# Mutational analysis of an antibody Fv against a Pedobacter response regulator

The site on this Pedobacter response regulator places nonpolar side chains among many acidic ones. A binder must therefore cover hydrophobic surface without stranding the neighbouring carboxylates, which are costly to strip of water. Every effect reported here rests on a modelled interface, so structures and outcomes alike are computed rather than measured.

Target sequence: MRKVLIIEDDIDILNVMTTILKDSYHVLPISSPRQWKNDVEEFQPDIAIIDVHLGDEDGINICRELKSNSKTSHIKLVVTSALVIQPERLKEYCDAYLEKPFEIDNFTEIIEDVQLK

Starting Fv: VH: EVQLQESGPSLVKPSQTLSLTCSVTGDSITRGSSSWIRKFPGNKLEYMGYINRRGGTSYHPSLKSRISITRDTSKNQYYLQLNSVTTEDTATYYCARILLMYWGQGTSVTVSS VL: DIVLTQSPATLSVTPGDSVSLSCRASQSVNIFLHWYQQKSHESPRLLIKYAYILDSGIPSRFSGSGSGTDFTLSINSVETEDFGMYFCQQAARKPRTFGGGTKLEIK

This is the structural model for those sequences.
């Protein structure tokens, strides 16, 4: 099974994402980004789903660090946000974008598609 | 701001084809699924079907032989075609997107001689 | 097809009452059940997604609970603006289906 890390500080959304993916993926749900570097190192995800807004932390900065480090640049990154964001601005930081609220089929299709890149 | 607007005829004769358009502004229809729902007299809702972000369709089985949902991504529009209508297809038709959070105003369609 | 049975069909209440609306699925839909409100002459409005998550801008007097086959929409202290139709909708299985609705009306 492919490994999916989810960083989402809204516990309800985190549970929804985990529930959708857990039958097809090995999922590590994280509600706080405080230890995200350790979480990535220990879990070794193939895919990371990262909320843009993580309290005071900016999820885009996590994406930048993962892309710039040769040990983690292979991880496929899906950024999530409640705001409409221009996707062309995100191409430098992530491999796919998921708006909230999301439809189940859209969520699973985006996760499937990002693996083919 | 995302907006959806239905357009099409308000009266269709039995055995003809009902054709409706949903015009979408404020977001691309390629970002998610685009649905058609209808409300019958008596307040019953039916989820007619949808077209997903990949262009694949899913239809209610009772409509499968008569329904087609298509889209034109260059116009940011998607369409309902319902063949061989009867008076039982009289309803208010809605387009809706993204977990049915965005709904059009609805268009009333009567099927009558 | 998954049949969603909503009860009661009609609920007559006085503003200030607290109420619960039921939605029962013919087979499990996990948490993939959503609640909509439709007032007279309006389009439906999403209230609750994934059984228990309030949509943005929905008053906190609304809440949802349940998973599997039994779901409840609760309204704490009904306000005059809350009268109308309430529908549940499942997205766990194709085809997606709606319940028959509950009409919330003034007593």

Numbering is sequential along each chain. Binder residues are marked HC (heavy chain) or LC (light chain), and unmarked residues belong to the target. Each step is made on the baseline, the best design up to that point.

## 1. LC Y52A and LC R96K

The LC Y52A/R96K variant is predicted to bind about as well as the baseline. In CDR-L2, LC Y52 rests on D12 and hydrogen-bonds to N15, whereas alanine makes no lasting contact. In CDR-L3, LC R96 forms salt bridges with E103 and D105, and lysine keeps only the latter. The lost contacts appear dispensable, and neither mutation is retained.

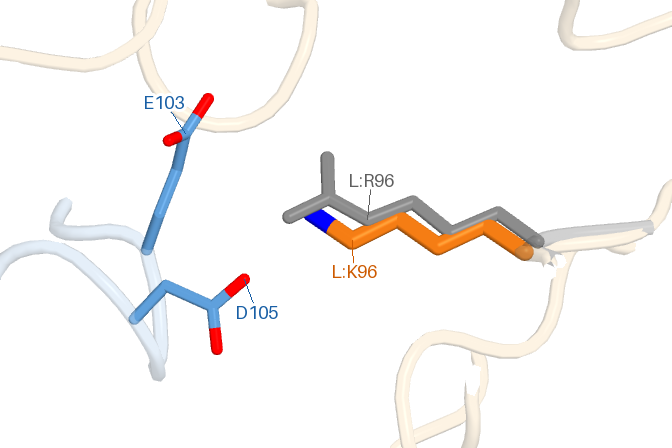
LC R96K near E103 and D105, with the old side chain in gray, the new one in orange and target residues in blue. Each close-up shows one of several predicted models, with close polar atoms joined by dashes; the text goes by what most predictions agree on, which may be fewer bonds.

## 2. LC Y50F

LC Y50F leaves predicted affinity essentially unchanged. This CDR-L2 tyrosine lies against V16 and I104 and hydrogen-bonds to the F102 backbone. Phenylalanine keeps both nonpolar contacts without that bond, suggesting that the hydroxyl adds little. The baseline stays as it is.

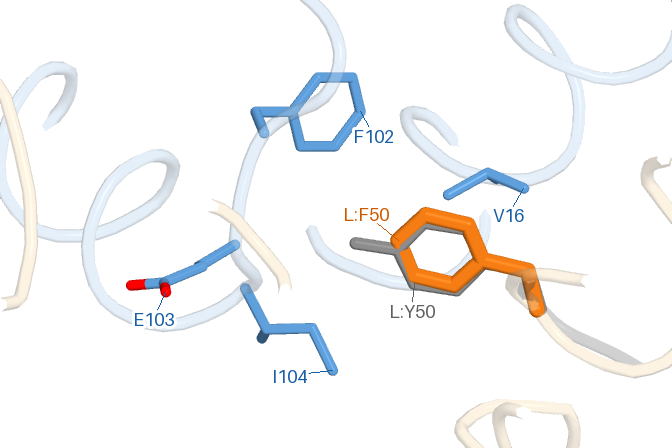
LC Y50F with V16, F102, E103 and I104.

## 3. LC Y50R

LC Y50R seems to hurt predicted binding severely. The variant cannot be placed on the target with confidence, so its contacts are unknown. A flexible, charged side chain is plausibly a poor substitute for a ring against V16 and I104, however acidic the wider site. Tyrosine is kept.

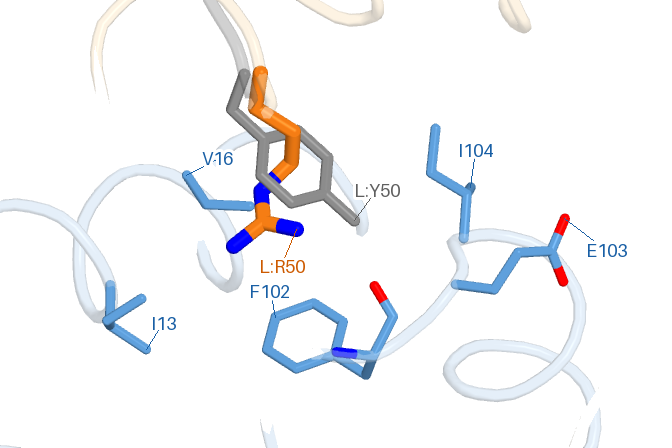
LC Y50R, laid onto the earlier design's pose, with I13, V16, F102, E103 and I104.

## 4. HC Y50F and LC Y52A

The variant combining HC Y50F and LC Y52A is judged equivalent to the baseline in modelled binding. In CDR-H2, the hydrogen bond from HC Y50 to D105 gives way to a glancing contact. LC A52 again loses the tyrosine's contacts with D12 and N15. Neither polar interaction seems essential, and neither mutation is adopted.

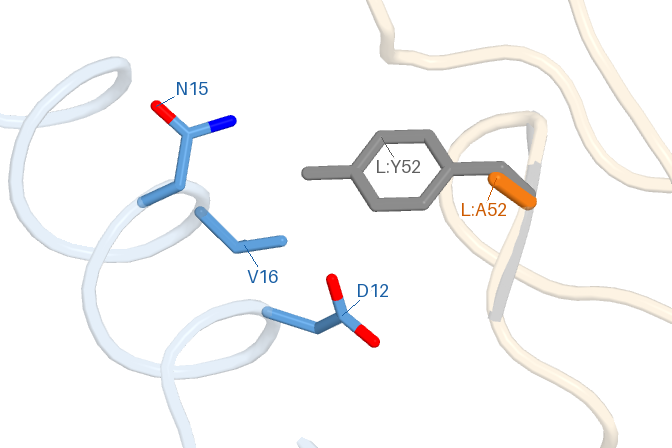
LC Y52A with D12, N15 and V16.

## 5. HC R31L

HC R31L raises predicted affinity. In CDR-H1, a salt bridge with E99 is exchanged for leucine packing against Y97 and E99. Nearby, HC L99 gains contact with P101, LC Y50 shifts from I104 to F102, and HC R53 stops packing against E109. Covering the Y97 ring may be worth more than an ion pair that competes with water. This variant becomes the baseline.

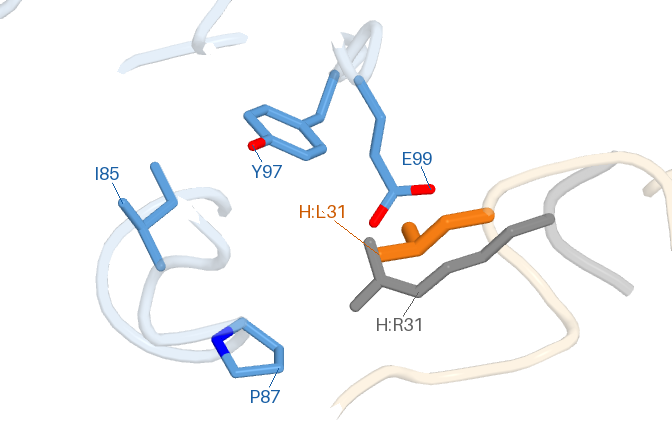
HC R31L with I85, P87, Y97 and E99.

## 6. HC D27H and LC A91L

Together, HC D27H and LC A91L appear to weaken predicted binding sharply. HC D27 in CDR-H1 touches V84 and sits near the like charge of E99, while histidine hydrogen-bonds to E99. In CDR-L3, LC A91 only grazes E103 and I104, and leucine packs against I104.

Both changes look favorable locally, but HC L31 loses Y97 and E99, and LC Y50 loses its packing on F102. The added bulk may displace better contacts, although neither mutation can be blamed individually. Both are discarded.

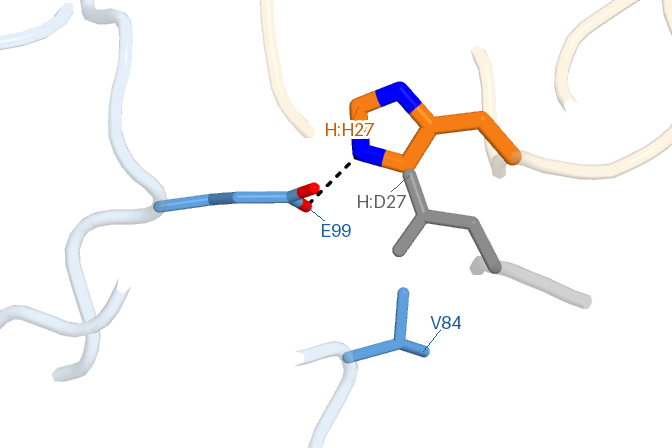
HC D27H with V84 and E99.

## 7. HC L31G

The HC L31G variant falls below the baseline in predicted binding. Glycine gives up the packing on Y97 and E99 and makes a backbone hydrogen bond to N106. New hydrogen bonds also form elsewhere, but HC I98 and HC L99 come away from P101. Since leucine outperforms both arginine and glycine, its benefit probably comes from nonpolar packing and not merely from removing a charge. Leucine stays.

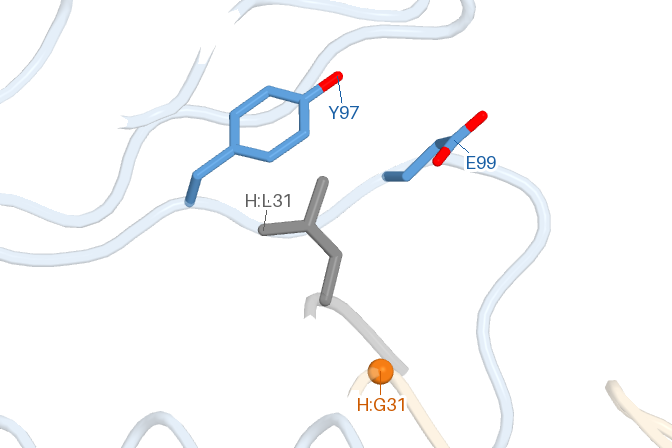
HC L31G with Y97 and E99.

## 8. HC M101R and LC Y50F

HC M101R with LC Y50F increases predicted affinity. At HC 101 in CDR-H3, arginine lies against P101 as methionine does. LC F50 loses the backbone hydrogen bond to F102 but keeps packing on V16 and F102 and adds I104, while HC R53 gains a hydrogen bond to N106.

Arginine may suit the acidic surroundings, although it forms no salt bridge. LC Y50F alone is neutral in step 2, but on a different baseline, so the gain belongs to the pair. Both are carried forward.

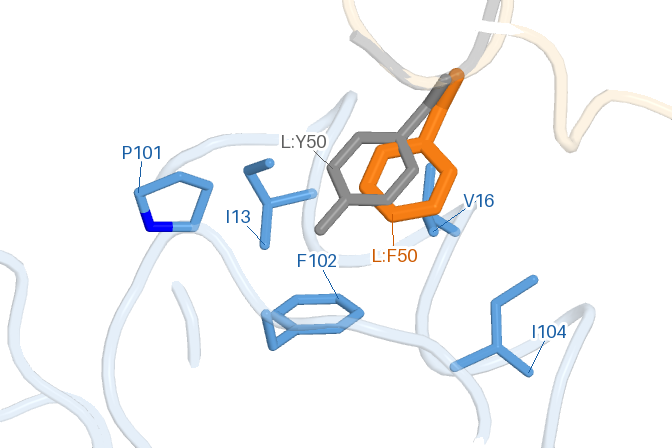
LC Y50F with I13, V16, P101, F102 and I104.

## 9. HC R53Y and LC Y52A

The combination of HC R53Y and LC Y52A seems to hurt modelled binding. In CDR-H2, HC R53 hydrogen-bonds to N106 and the E109 backbone, touches I110 and forms a salt bridge with D113. Tyrosine packs against E109 and I110 but offers D113 only a hydrogen bond. LC A52 loses D12, and the HC L31 backbone loses a bond to N106. Because LC Y52A is tolerated in earlier pairs, the missing arginine is the likelier cause. The baseline is unchanged.

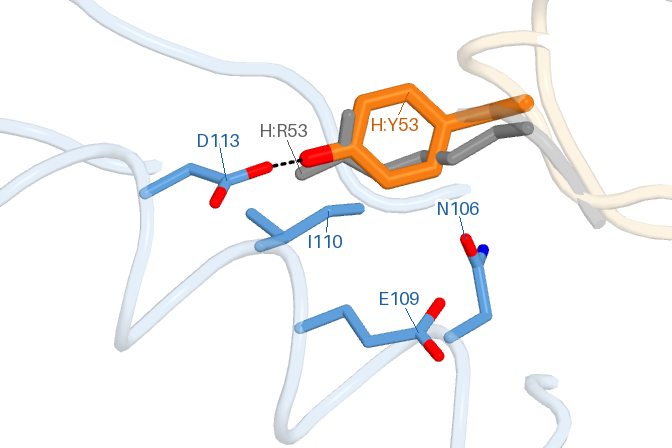
HC R53Y with N106, E109, I110 and D113.

## 10. HC L100V

The HC L100V variant is predicted to bind far more weakly than the baseline. This CDR-H3 leucine only brushes E103, and valine has no persistent target contact, so the contacts do not explain the size of the loss. Leucine may support the loop's shape in a way that the shorter, β-branched valine cannot. It is kept.

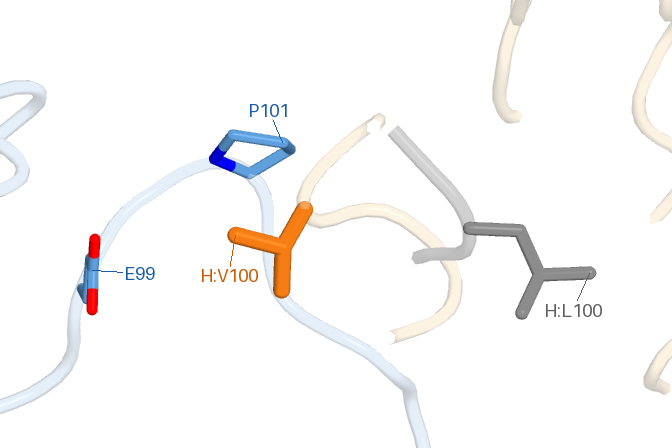
HC L100V with E99 and P101, the old binder laid onto the new pose.

## 11. HC N52P and HC R53K

HC N52P with HC R53K lowers predicted affinity. Proline cannot reproduce the hydrogen bond from HC N52 to E109 and may constrain CDR-H2. Lysine keeps the I110 contact but loses arginine's bonds to N106, E109 and D113, and HC I98 leaves E99. Positive charge alone may be insufficient here, though the proline confounds the comparison. Neither mutation is retained.

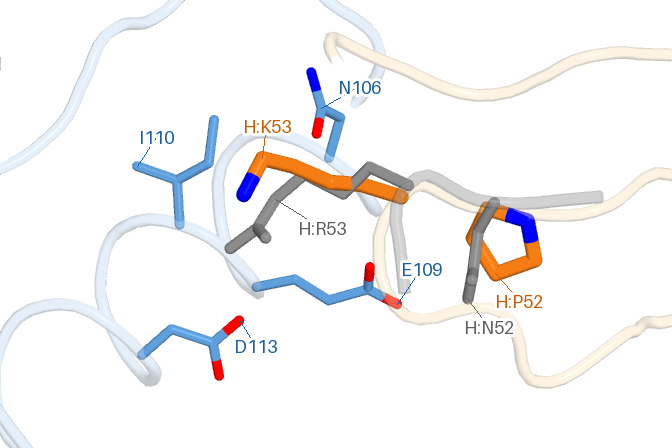
HC R53K and HC N52P with N106, E109, I110 and D113.

## 12. HC R54S and LC I31L

HC R54S and LC I31L together appear to reduce predicted binding. In CDR-H2, HC R54 packs and forms a salt bridge with D113, which serine scarcely reaches. In CDR-L1, LC I31 rests on V16, whereas leucine finds no stable partner. Either loss could be responsible, and both mutations are dropped.

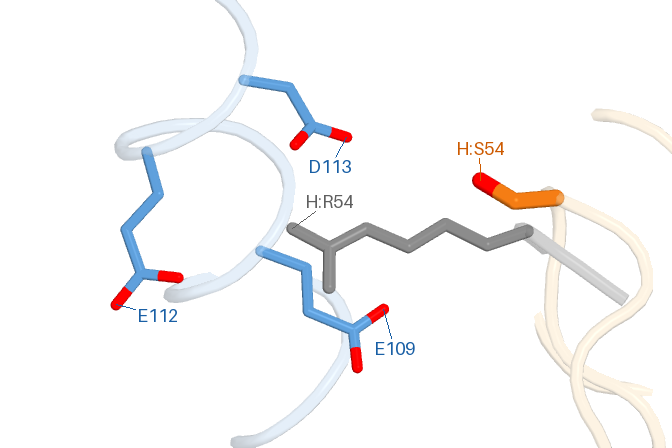
HC R54S with E109, E112 and D113.

## 13. LC F50M

The LC F50M variant is judged far worse than the baseline in predicted binding. Phenylalanine contacts V16, F102 and I104, while the methionine variant has no reliable modelled pose. Methionine is also nonpolar, so this pocket seems to need the flat, rigid shape of a ring. Phenylalanine stays.

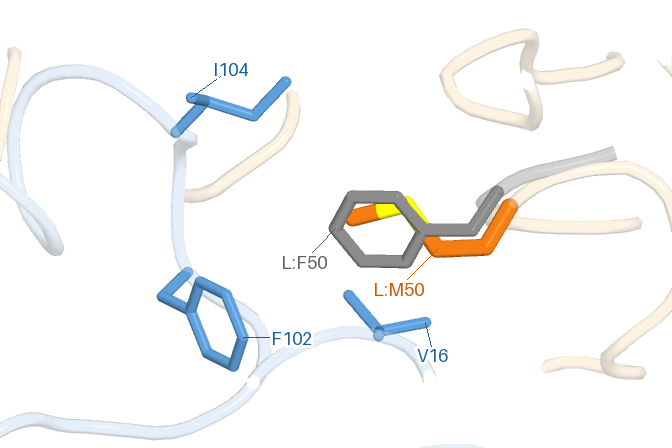
LC F50M with V16, F102 and I104.

## 14. HC S33Y and LC F50D

HC S33Y with LC F50D greatly lowers predicted affinity. In CDR-H1, serine hardly contacts E103, whereas tyrosine packs against E103, D105 and N106 and hydrogen-bonds to E109. LC D50 retains only V16, bringing a carboxylate to a nonpolar patch on an acidic surface. HC L31 and HC R53 also lose their bonds to N106. Steps 3 and 13 make the lost ring the likelier cause, leaving the effect of HC Y33 unresolved. Neither mutation is kept.

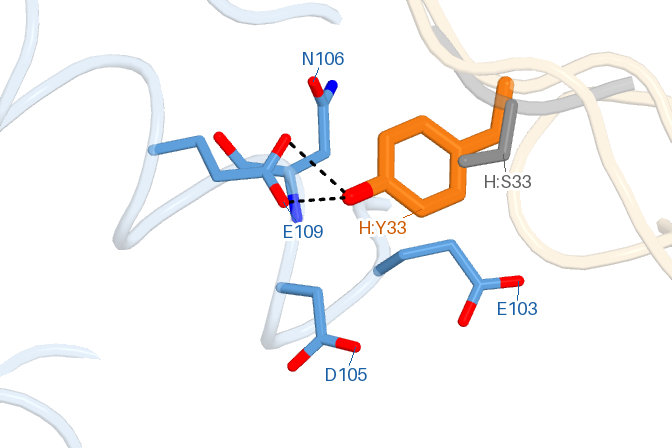
HC S33Y with E103, D105, N106 and E109.

## 15. HC S33L and HC I98N

HC S33L with HC I98N seems to help predicted binding. Leucine packs against E103 and N106, surface that serine leaves largely untouched. In CDR-H3, HC I98 lies against E99 and P101; asparagine keeps P101, hydrogen-bonds to E99 and adds a backbone bond to E103. HC L31 and HC R53 lose their bonds to N106. Closer packing and a polar partner for E99 may both contribute, but neither is tested alone. Both mutations are retained.

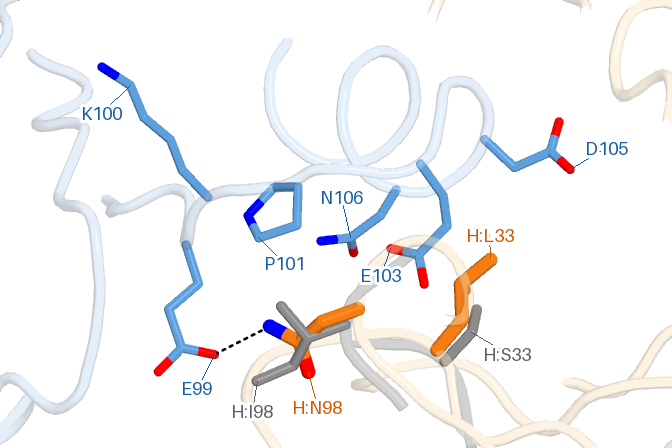
HC I98N and HC S33L with E99, K100, P101, E103, D105 and N106.

## Final design and requirements of the site

The best design carries HC R31L, HC S33L, HC I98N, HC M101R and LC Y50F. Its interface is modelled with confidence, and its predicted binding is far better than that of the starting Fv.

Final Fv: VH: EVQLQESGPSLVKPSQTLSLTCSVTGDSITLGLSSWIRKFPGNKLEYMGYINRRGGTSYHPSLKSRISITRDTSKNQYYLQLNSVTTEDTATYYCARNLLRYWGQGTSVTVSS VL: DIVLTQSPATLSVTPGDSVSLSCRASQSVNIFLHWYQQKSHESPRLLIKFAYILDSGIPSRFSGSGSGTDFTLSINSVETEDFGMYFCQQAARKPRTFGGGTKLEIK

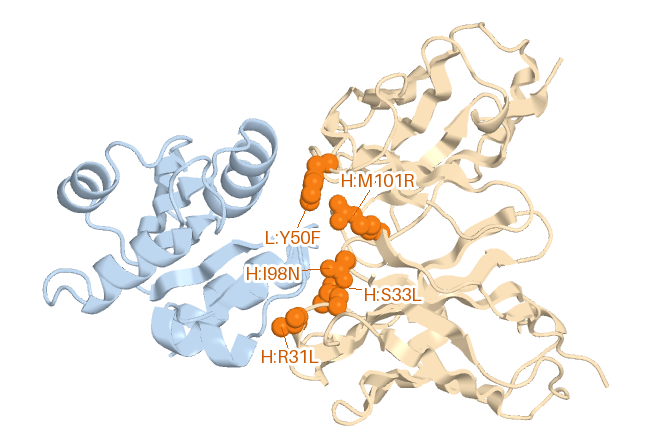
The final complex, with the target in pale blue, the binder in pale orange and side chains that differ from the start as orange spheres.

The predictions most clearly favor an aromatic ring at LC 50, against V16 and F102, and leucine at both HC 31, over P87, Y97 and E99, and HC 100, whose role may be structural. LC I31 and LC F32 cover the adjoining nonpolar surface at V16, T19, I20 and I104.

With less certainty, since the evidence comes from paired mutations, they favor keeping HC N52, HC R53 and HC R54 opposite E109 and D113. The same caution applies to leucine at HC 33, asparagine at HC 98 and arginine at HC 101. The LC Y52 side chain and the HC Y50 hydroxyl appear to matter little.

The predictions argue against charged or flexible replacements at LC 50, glycine at HC 31, valine at HC 100, and enlarging HC 27 and LC 91 together. Overall, they favor well-fitted nonpolar packing, with polar partners for the surrounding carboxylates wherever these leave that packing intact.